Q: Which surface of the target does this binder cover?

A: The 91-residue helical minibinder lies across several strands and the flanking loops and helices of YjhB, a NUDIX-family ADP-ribose pyrophosphatase from Terriglobia. All structures and effects here are predictions from a model, untested by experiment.

Q: The target sequence is: MTREYPAAPLVGVGAVVLDGDRVLLIRRGQEPMKGQWSIPGGALEVGETLLEGVRREVLEETGLDIEPVALIEVLDRIARDADGRVQYHYVLVDYLCRVTGGDLHCATDATEARWASREELEGVAAFTVAVIEKAMALHAAPSASIPPAVPSNQGN

The starting binder is: MSDEARQALLARIAVLARALVAAIPDITPEETDRLVREIIRALDRNIRLKDAAGEPPMTHEEAVDIMQFFVFAWQQLYKELRKERRARGEQ

Predicted complex (target, then binder):
């Protein structure tokens, strides 16, 4: 598999989709995994810009159309197997997004989706809460935000 | 980190990992068992390397973070496999 023991780093995208004070969460699988909610996202496909990839992932998983409005973070994520070999290597790029259309429904791997307020994040994984909190802070203070990446003039 | 603390941490992570991995669509029980073992072996190695380097002991939050990245990577792998089956017209 090209995604396992890759010849080069892969890119993943994630979306913190806000609507007012609420964030979009998705859940994969069925009970009993309470509190295993996450943000929409997935691997970038060859030929996509970051913005195209995050729009596609949110649409595929949730049925919503979104606009990325600010970069939240870029992270190196490297997983090594028991022998110390690099098994997975992702650069993850997370965007603050707003809804522009569509109808919320679950698709692909997602079995549930919901809007959650800050008070409804209890039991959400700490890593996920951290990126959501960064996004909410950016939303509240937009002068500090970094715009999303702009497609190259040399792109197709 | 003591052997007892390490084994307790690994056991807690294994429970969490199994639940998340088992929820991946199209995954088999045999694949779930293998993936959980791979995560735990990788974590055990990381803990031992940190201890040998004199770094602070791995925390529960650090272990969960590492485990969650493995699960994310497996989710993407299985997503790609499903997309390839659809592109070939397989169900």

Binder A73, in helix 3, rests against target Y88. Does A73E cost any binding?

A: Yes, predicted binding falls sharply, and the variant has no reliable placement. A larger, charged side chain probably fits poorly against that ring.

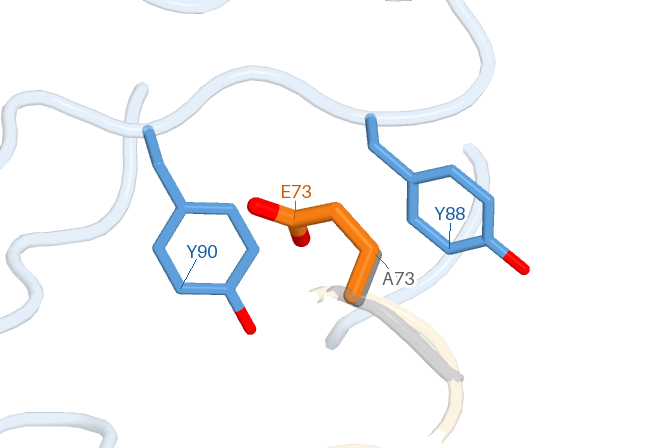
A73E is overlaid on the parent pose, with the old side chain gray, the new one orange, and target Y88 and Y90 blue. The close-ups each come from a single predicted structure, whose polar contacts are dashed; the text goes by what most predictions agree on, which may be fewer bonds.

Q: Binder loop residue P25 touches target D109. Does P25Y improve on the parent sequence, our best design so far?

A: No, predicted binding is on a par, so proline stays. Tyrosine meets target Q30 instead, apparently an even trade.

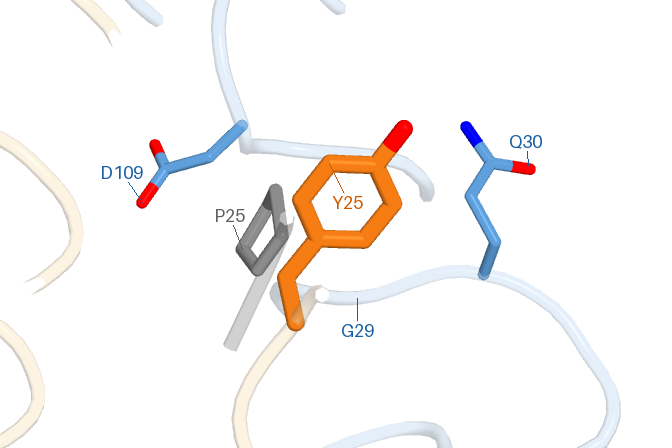
P25Y is shown with target G29, Q30 and D109.

Q: In helix 3, binder F69 sits against target R77, I78, A79, Y88 and Y90. Binder Q76 touches target G42 and hydrogen-bonds to the A43 backbone, while binder R82 pairs with target D109. Are F69Y, Q76F and R82Y tolerated together?

A: No, much of the predicted affinity is lost, and no dependable pose emerges. Added aromatic bulk or lost polar contacts could be responsible, but the effects cannot be separated.

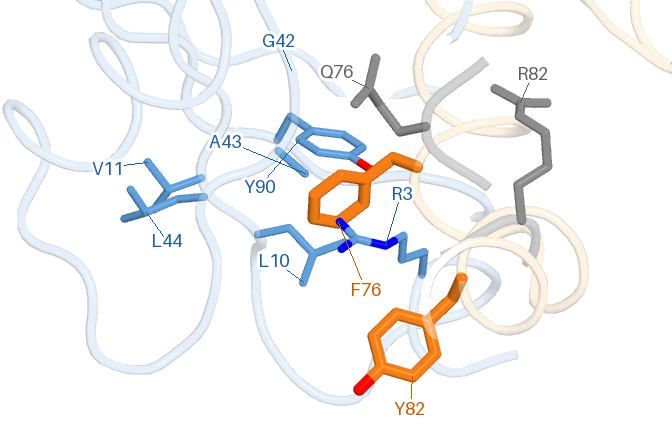
Q76F and R82Y are overlaid on the parent pose near target R3, G42, A43 and Y90.

Q: Binder L77, in helix 3, only grazes target R3. Is L77Y expected to increase affinity?

A: No, a decrease is expected. Tyrosine reaches target M1, but binder P25 leaves target D109 and binder F70 leaves target Y88, suggesting a shift in how the binder sits.

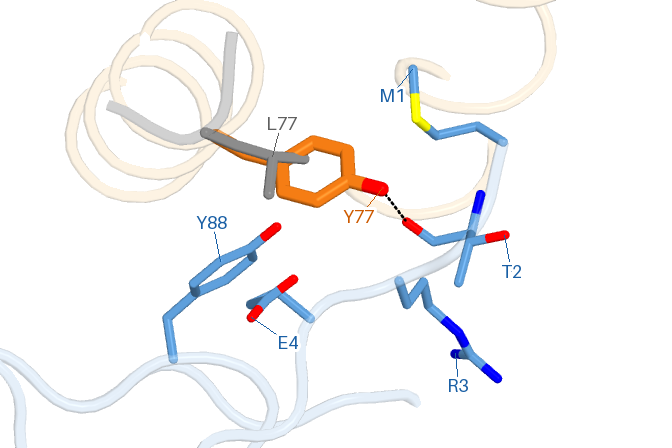
L77Y is shown with target M1, R3, E4 and Y88.

Q: In helix 3, binder I66 brushes target R77, binder W74 leans on target Y88, and binder K79 pairs with target E57 and E61 near R28. Is binding lower or higher after I66Y, W74M and K79Y?

A: Far lower in the prediction, with an uncertain pose. Losing the lysine's salt bridges is a plausible cause, though no substitution is isolated.

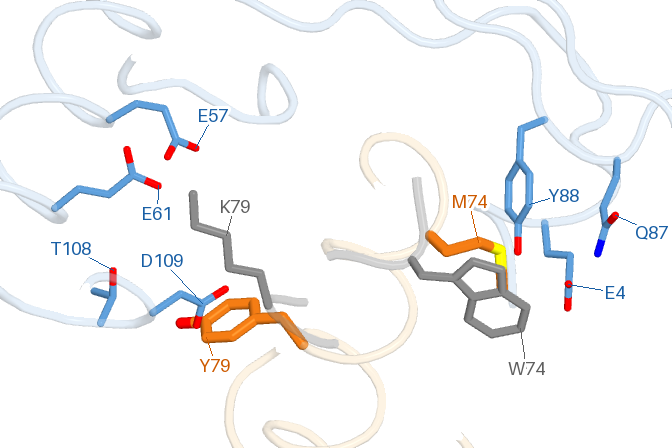
K79Y and W74M are overlaid on the parent pose near target E57, E61 and Y88.

Q: Binder L35, in helix 2, makes no lasting target contact. Does L35R cost anything?

A: No, it gains predicted binding. Arginine forms a salt bridge with target E4 and may also offset the repulsion between that residue and binder E38. L35R enters the parent sequence.

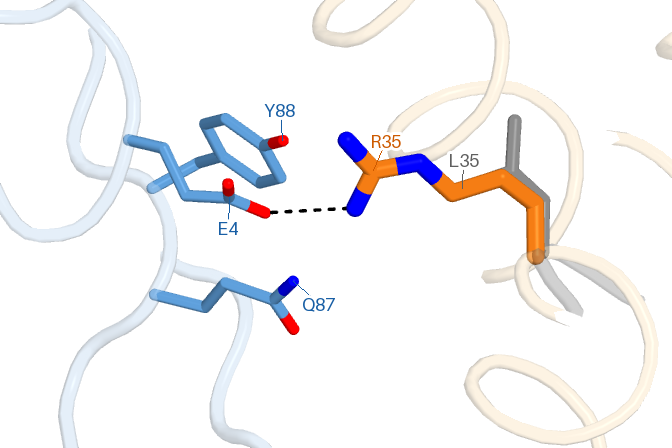
L35R is shown with target E4, Q87 and Y88.

Q: Binder F69 still covers the target strands around I78 and Y90. Does F69E improve binding?

A: No, predicted binding declines steeply, and the variant cannot be placed with confidence. Glutamate probably sacrifices the ring's packing while burying a charge.

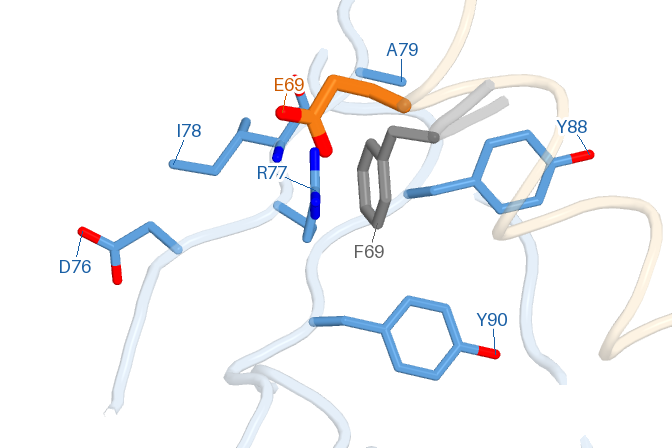
F69E is shown with target R77, I78, A79, Y88 and Y90.

Q: Binder R35 now pairs with target E4. Is R35N tolerated?

A: No, predicted affinity drops. Asparagine, like leucine, holds no consistent contact, suggesting that arginine's reach and charge are what help.

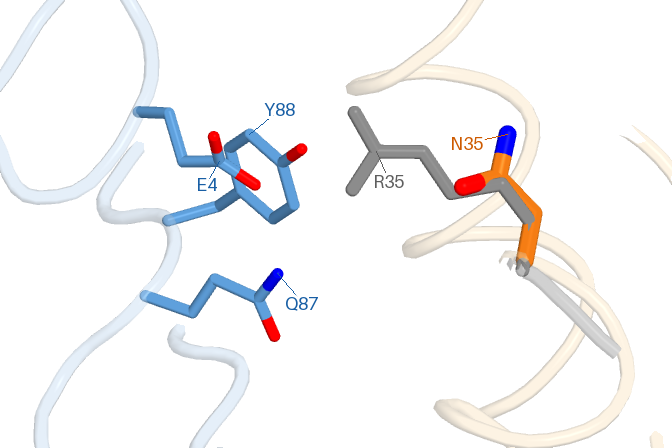
R35N is shown with target E4, Q87 and Y88.

Q: Binder R18, in helix 1, has no regular target partner. Binder R45, in helix 2, touches target A82 and G84, and binder D65, in helix 3, has a salt bridge and a backbone hydrogen bond with target R77. Should R18L, R45Y and D65W increase affinity?

A: No, a large decrease is expected. Leucine remains unengaged, tyrosine keeps arginine's neighbors, and tryptophan retains the backbone bond while resting on target R77 and F127. The lost salt bridge may outweigh new binder backbone bonds to target Q30, but any of the substitutions could contribute.

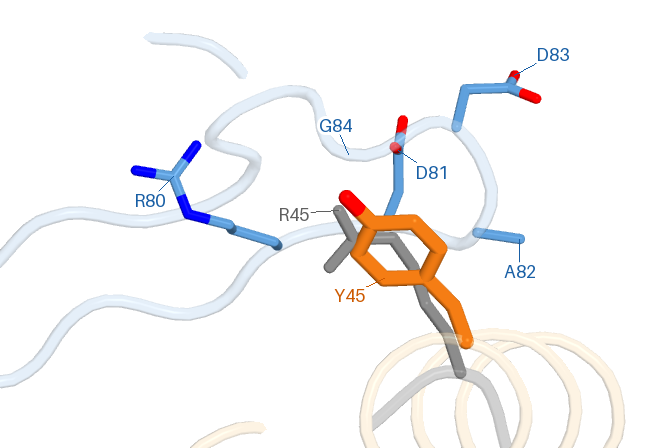
R45Y is shown with target D81, A82, D83 and G84.

Q: Binder Q76 contacts target G42, Y90 and the A43 backbone. Is binding lower or higher after Q76I?

A: Neither, in the model, so glutamine stays. Isoleucine keeps only the target Y90 contact. New binder backbone bonds to target Q30 may balance losses here and elsewhere.

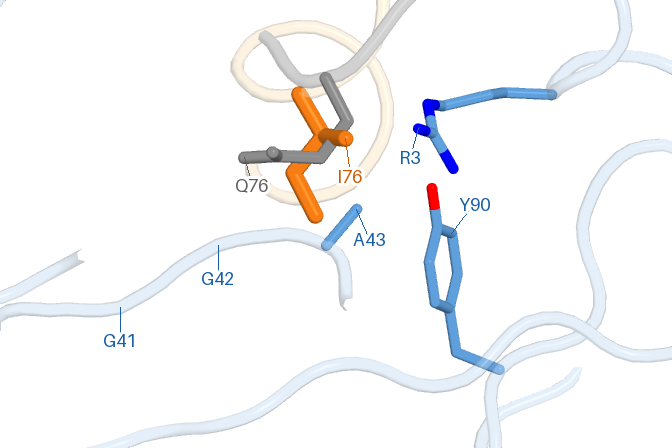
Q76I is shown with target G42, A43 and Y90.

Q: In this parent sequence, binder L77 skims target R3, E4 and Y88. Does L77Y cost anything now?

A: No, predicted binding holds, but without a gain leucine stays. Tyrosine meets target E4, and binder F70 again leaves target Y88. The substitution's effect seems to depend on the background, which now includes binder R35.

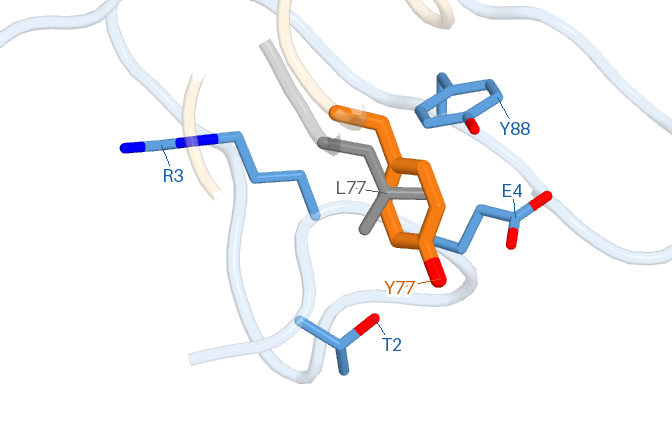
L77Y is shown with target T2, R3, E4 and Y88.

Q: Binder W74 lies against target Y88 and hydrogen-bonds to it. Does W74L improve binding?

A: Yes, predicted binding improves greatly, and W74L is carried forward. Leucine hardly reaches target Y88, and binder E38 loses its hydrogen bond to target Q87. However, the binder Q76 backbone now bonds to target R3, and binder L77 settles against target E4. The smaller side chain may let helix 3 seat better.

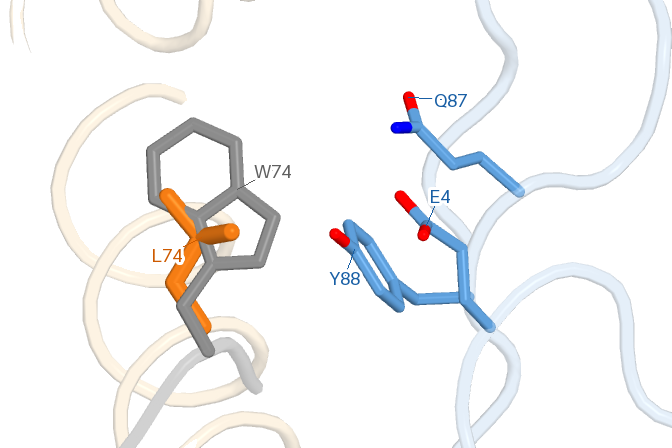
W74L is shown with target E4, Q87 and Y88.

Q: Binder Q68, in helix 3, hydrogen-bonds to target Q36 and touches F127. Is Q68E tolerated?

A: Yes, with predicted affinity unchanged, so the parent sequence stands. The similarly shaped glutamate keeps both contacts and adds target A125, apparently to little effect.

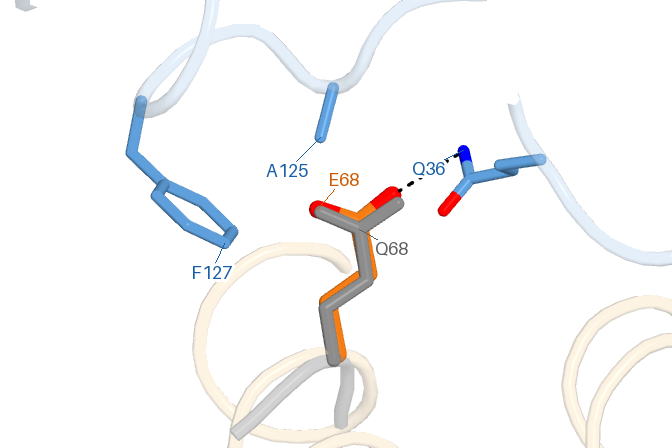
Q68E is shown with target Q36, A125 and F127.

Q: Binder E80, in helix 3, touches target M1 and pairs with R3, while binder Q76 contacts target R3, G42, A43 and Y90. Is combining Q68E with Q76M and E80G expected to increase affinity?

A: Yes, an increase is expected, and all three enter the parent sequence. Methionine preserves the packing without the hydrogen bond to target A43, glycine gives up the salt bridge, and glutamate adds target A125 and a bond to the A126 backbone. A flexible nonpolar side chain may suit position 76, but the gain belongs to the combination.

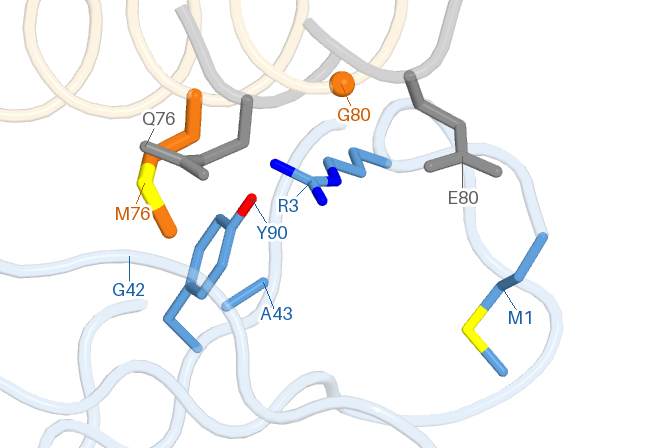
Q76M and E80G are shown with target M1, R3, G42, A43 and Y90.

Q: Binder loop residue I24 bonds through its backbone to target Q30, binder F69 covers the strands, and binder R82 pairs with target D109. Is binding lower or higher after I24T, F69Q and R82K?

A: Lower, as modelled. Threonine keeps the backbone bond, but glutamine reaches only target R77 and F127, and lysine finds no stable partner. Binder D65 also loses its salt bridge. Reduced packing and lost charge pairs could both contribute.

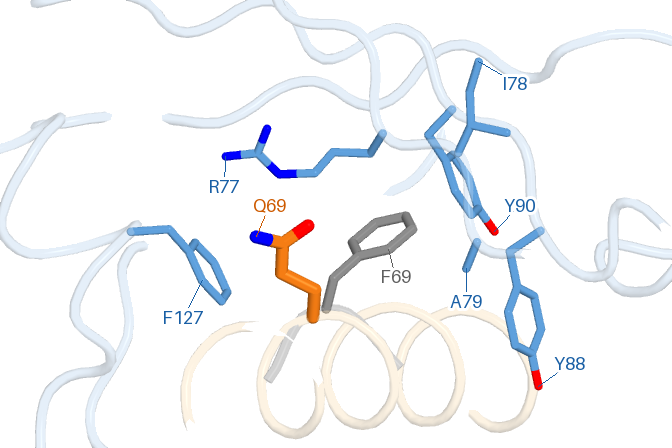
F69Q is shown with target R77, I78, A79, Y88, Y90 and F127.

Q: Binder A23, in helix 1, contacts target M33, K34 and the Q30 backbone. Binder E68 meets target Q36, A125, A126 and F127, and binder R82 still holds target D109. Do A23L, E68Y and R82V cost binding?

A: Yes, predicted binding weakens. Leucine trades alanine's contacts for target G29, tyrosine loses the bond to target A126, and valine leaves target D109. Any of these losses might explain it.

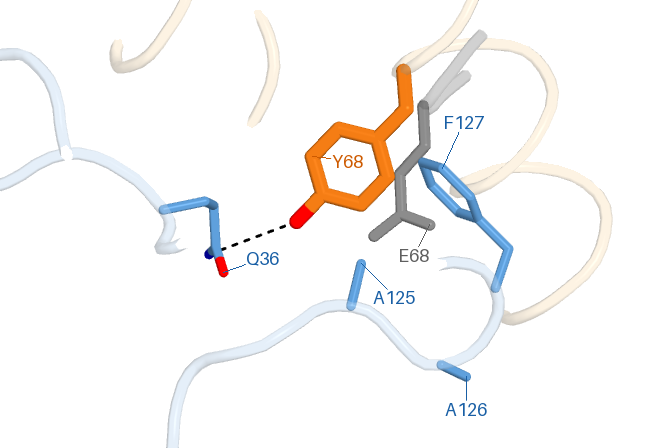
E68Y is shown with target Q36, A125, A126 and F127.

Q: Binder A42, in helix 2, rests on target D81. Does A42L improve binding?

A: No, predicted binding declines. Leucine still touches that aspartate, while binder F70 shifts from target A79 to Q87. Extra bulk may nudge the binder out of position.

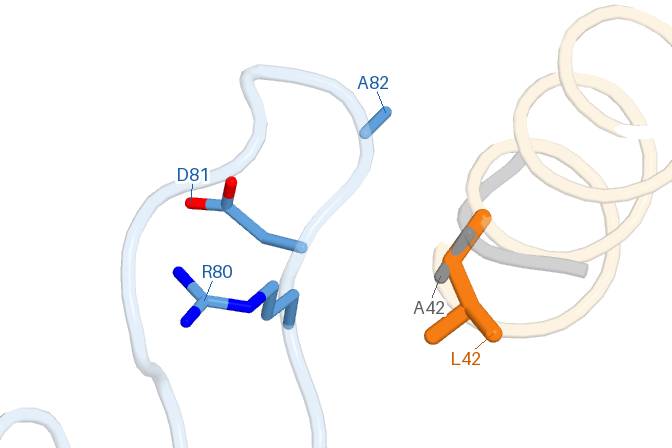
A42L is shown with target R80, D81 and A82.

Q: Which design is best overall?

A: The variant carrying L35R, Q68E, W74L, Q76M and E80G, which has a confidently modelled interface and is predicted to bind far better than the start.

Its sequence is: MSDEARQALLARIAVLARALVAAIPDITPEETDRRVREIIRALDRNIRLKDAAGEPPMTHEEAVDIMEFFVFALQMLYKGLRKERRARGEQ

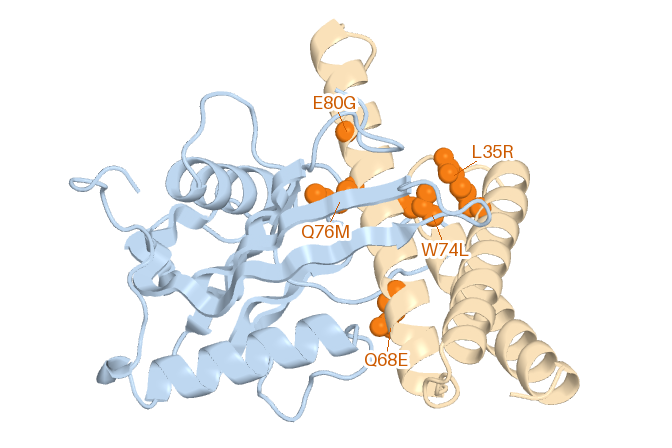
The final complex shows the target in pale blue and the binder in pale orange, with substituted side chains as orange spheres.

Q: What does this target want from a binder?

A: The predictions favor a nonpolar face on helix 3, with binder F69, F70, F72, a small A73 and M76 covering the strands around target Y88 and Y90. Leucine is preferred to tryptophan at binder position 74.

Around that core, they favor complementary charges: binder R35 with target E4, binder D65 with target R77, binder K79 with target E57 and E61, binder R82 with target D109, and binder K83 with target E45 and E60. Hydrogen bonds link binder E68 to target Q36 and A126, and the backbone around the binder's first loop to target Q30.

They argue against glutamate at binder positions 69 and 73 and extra bulk at 42. Variants that remove the salt bridges at 65, 79 or 82 also fare worse, though always alongside other substitutions.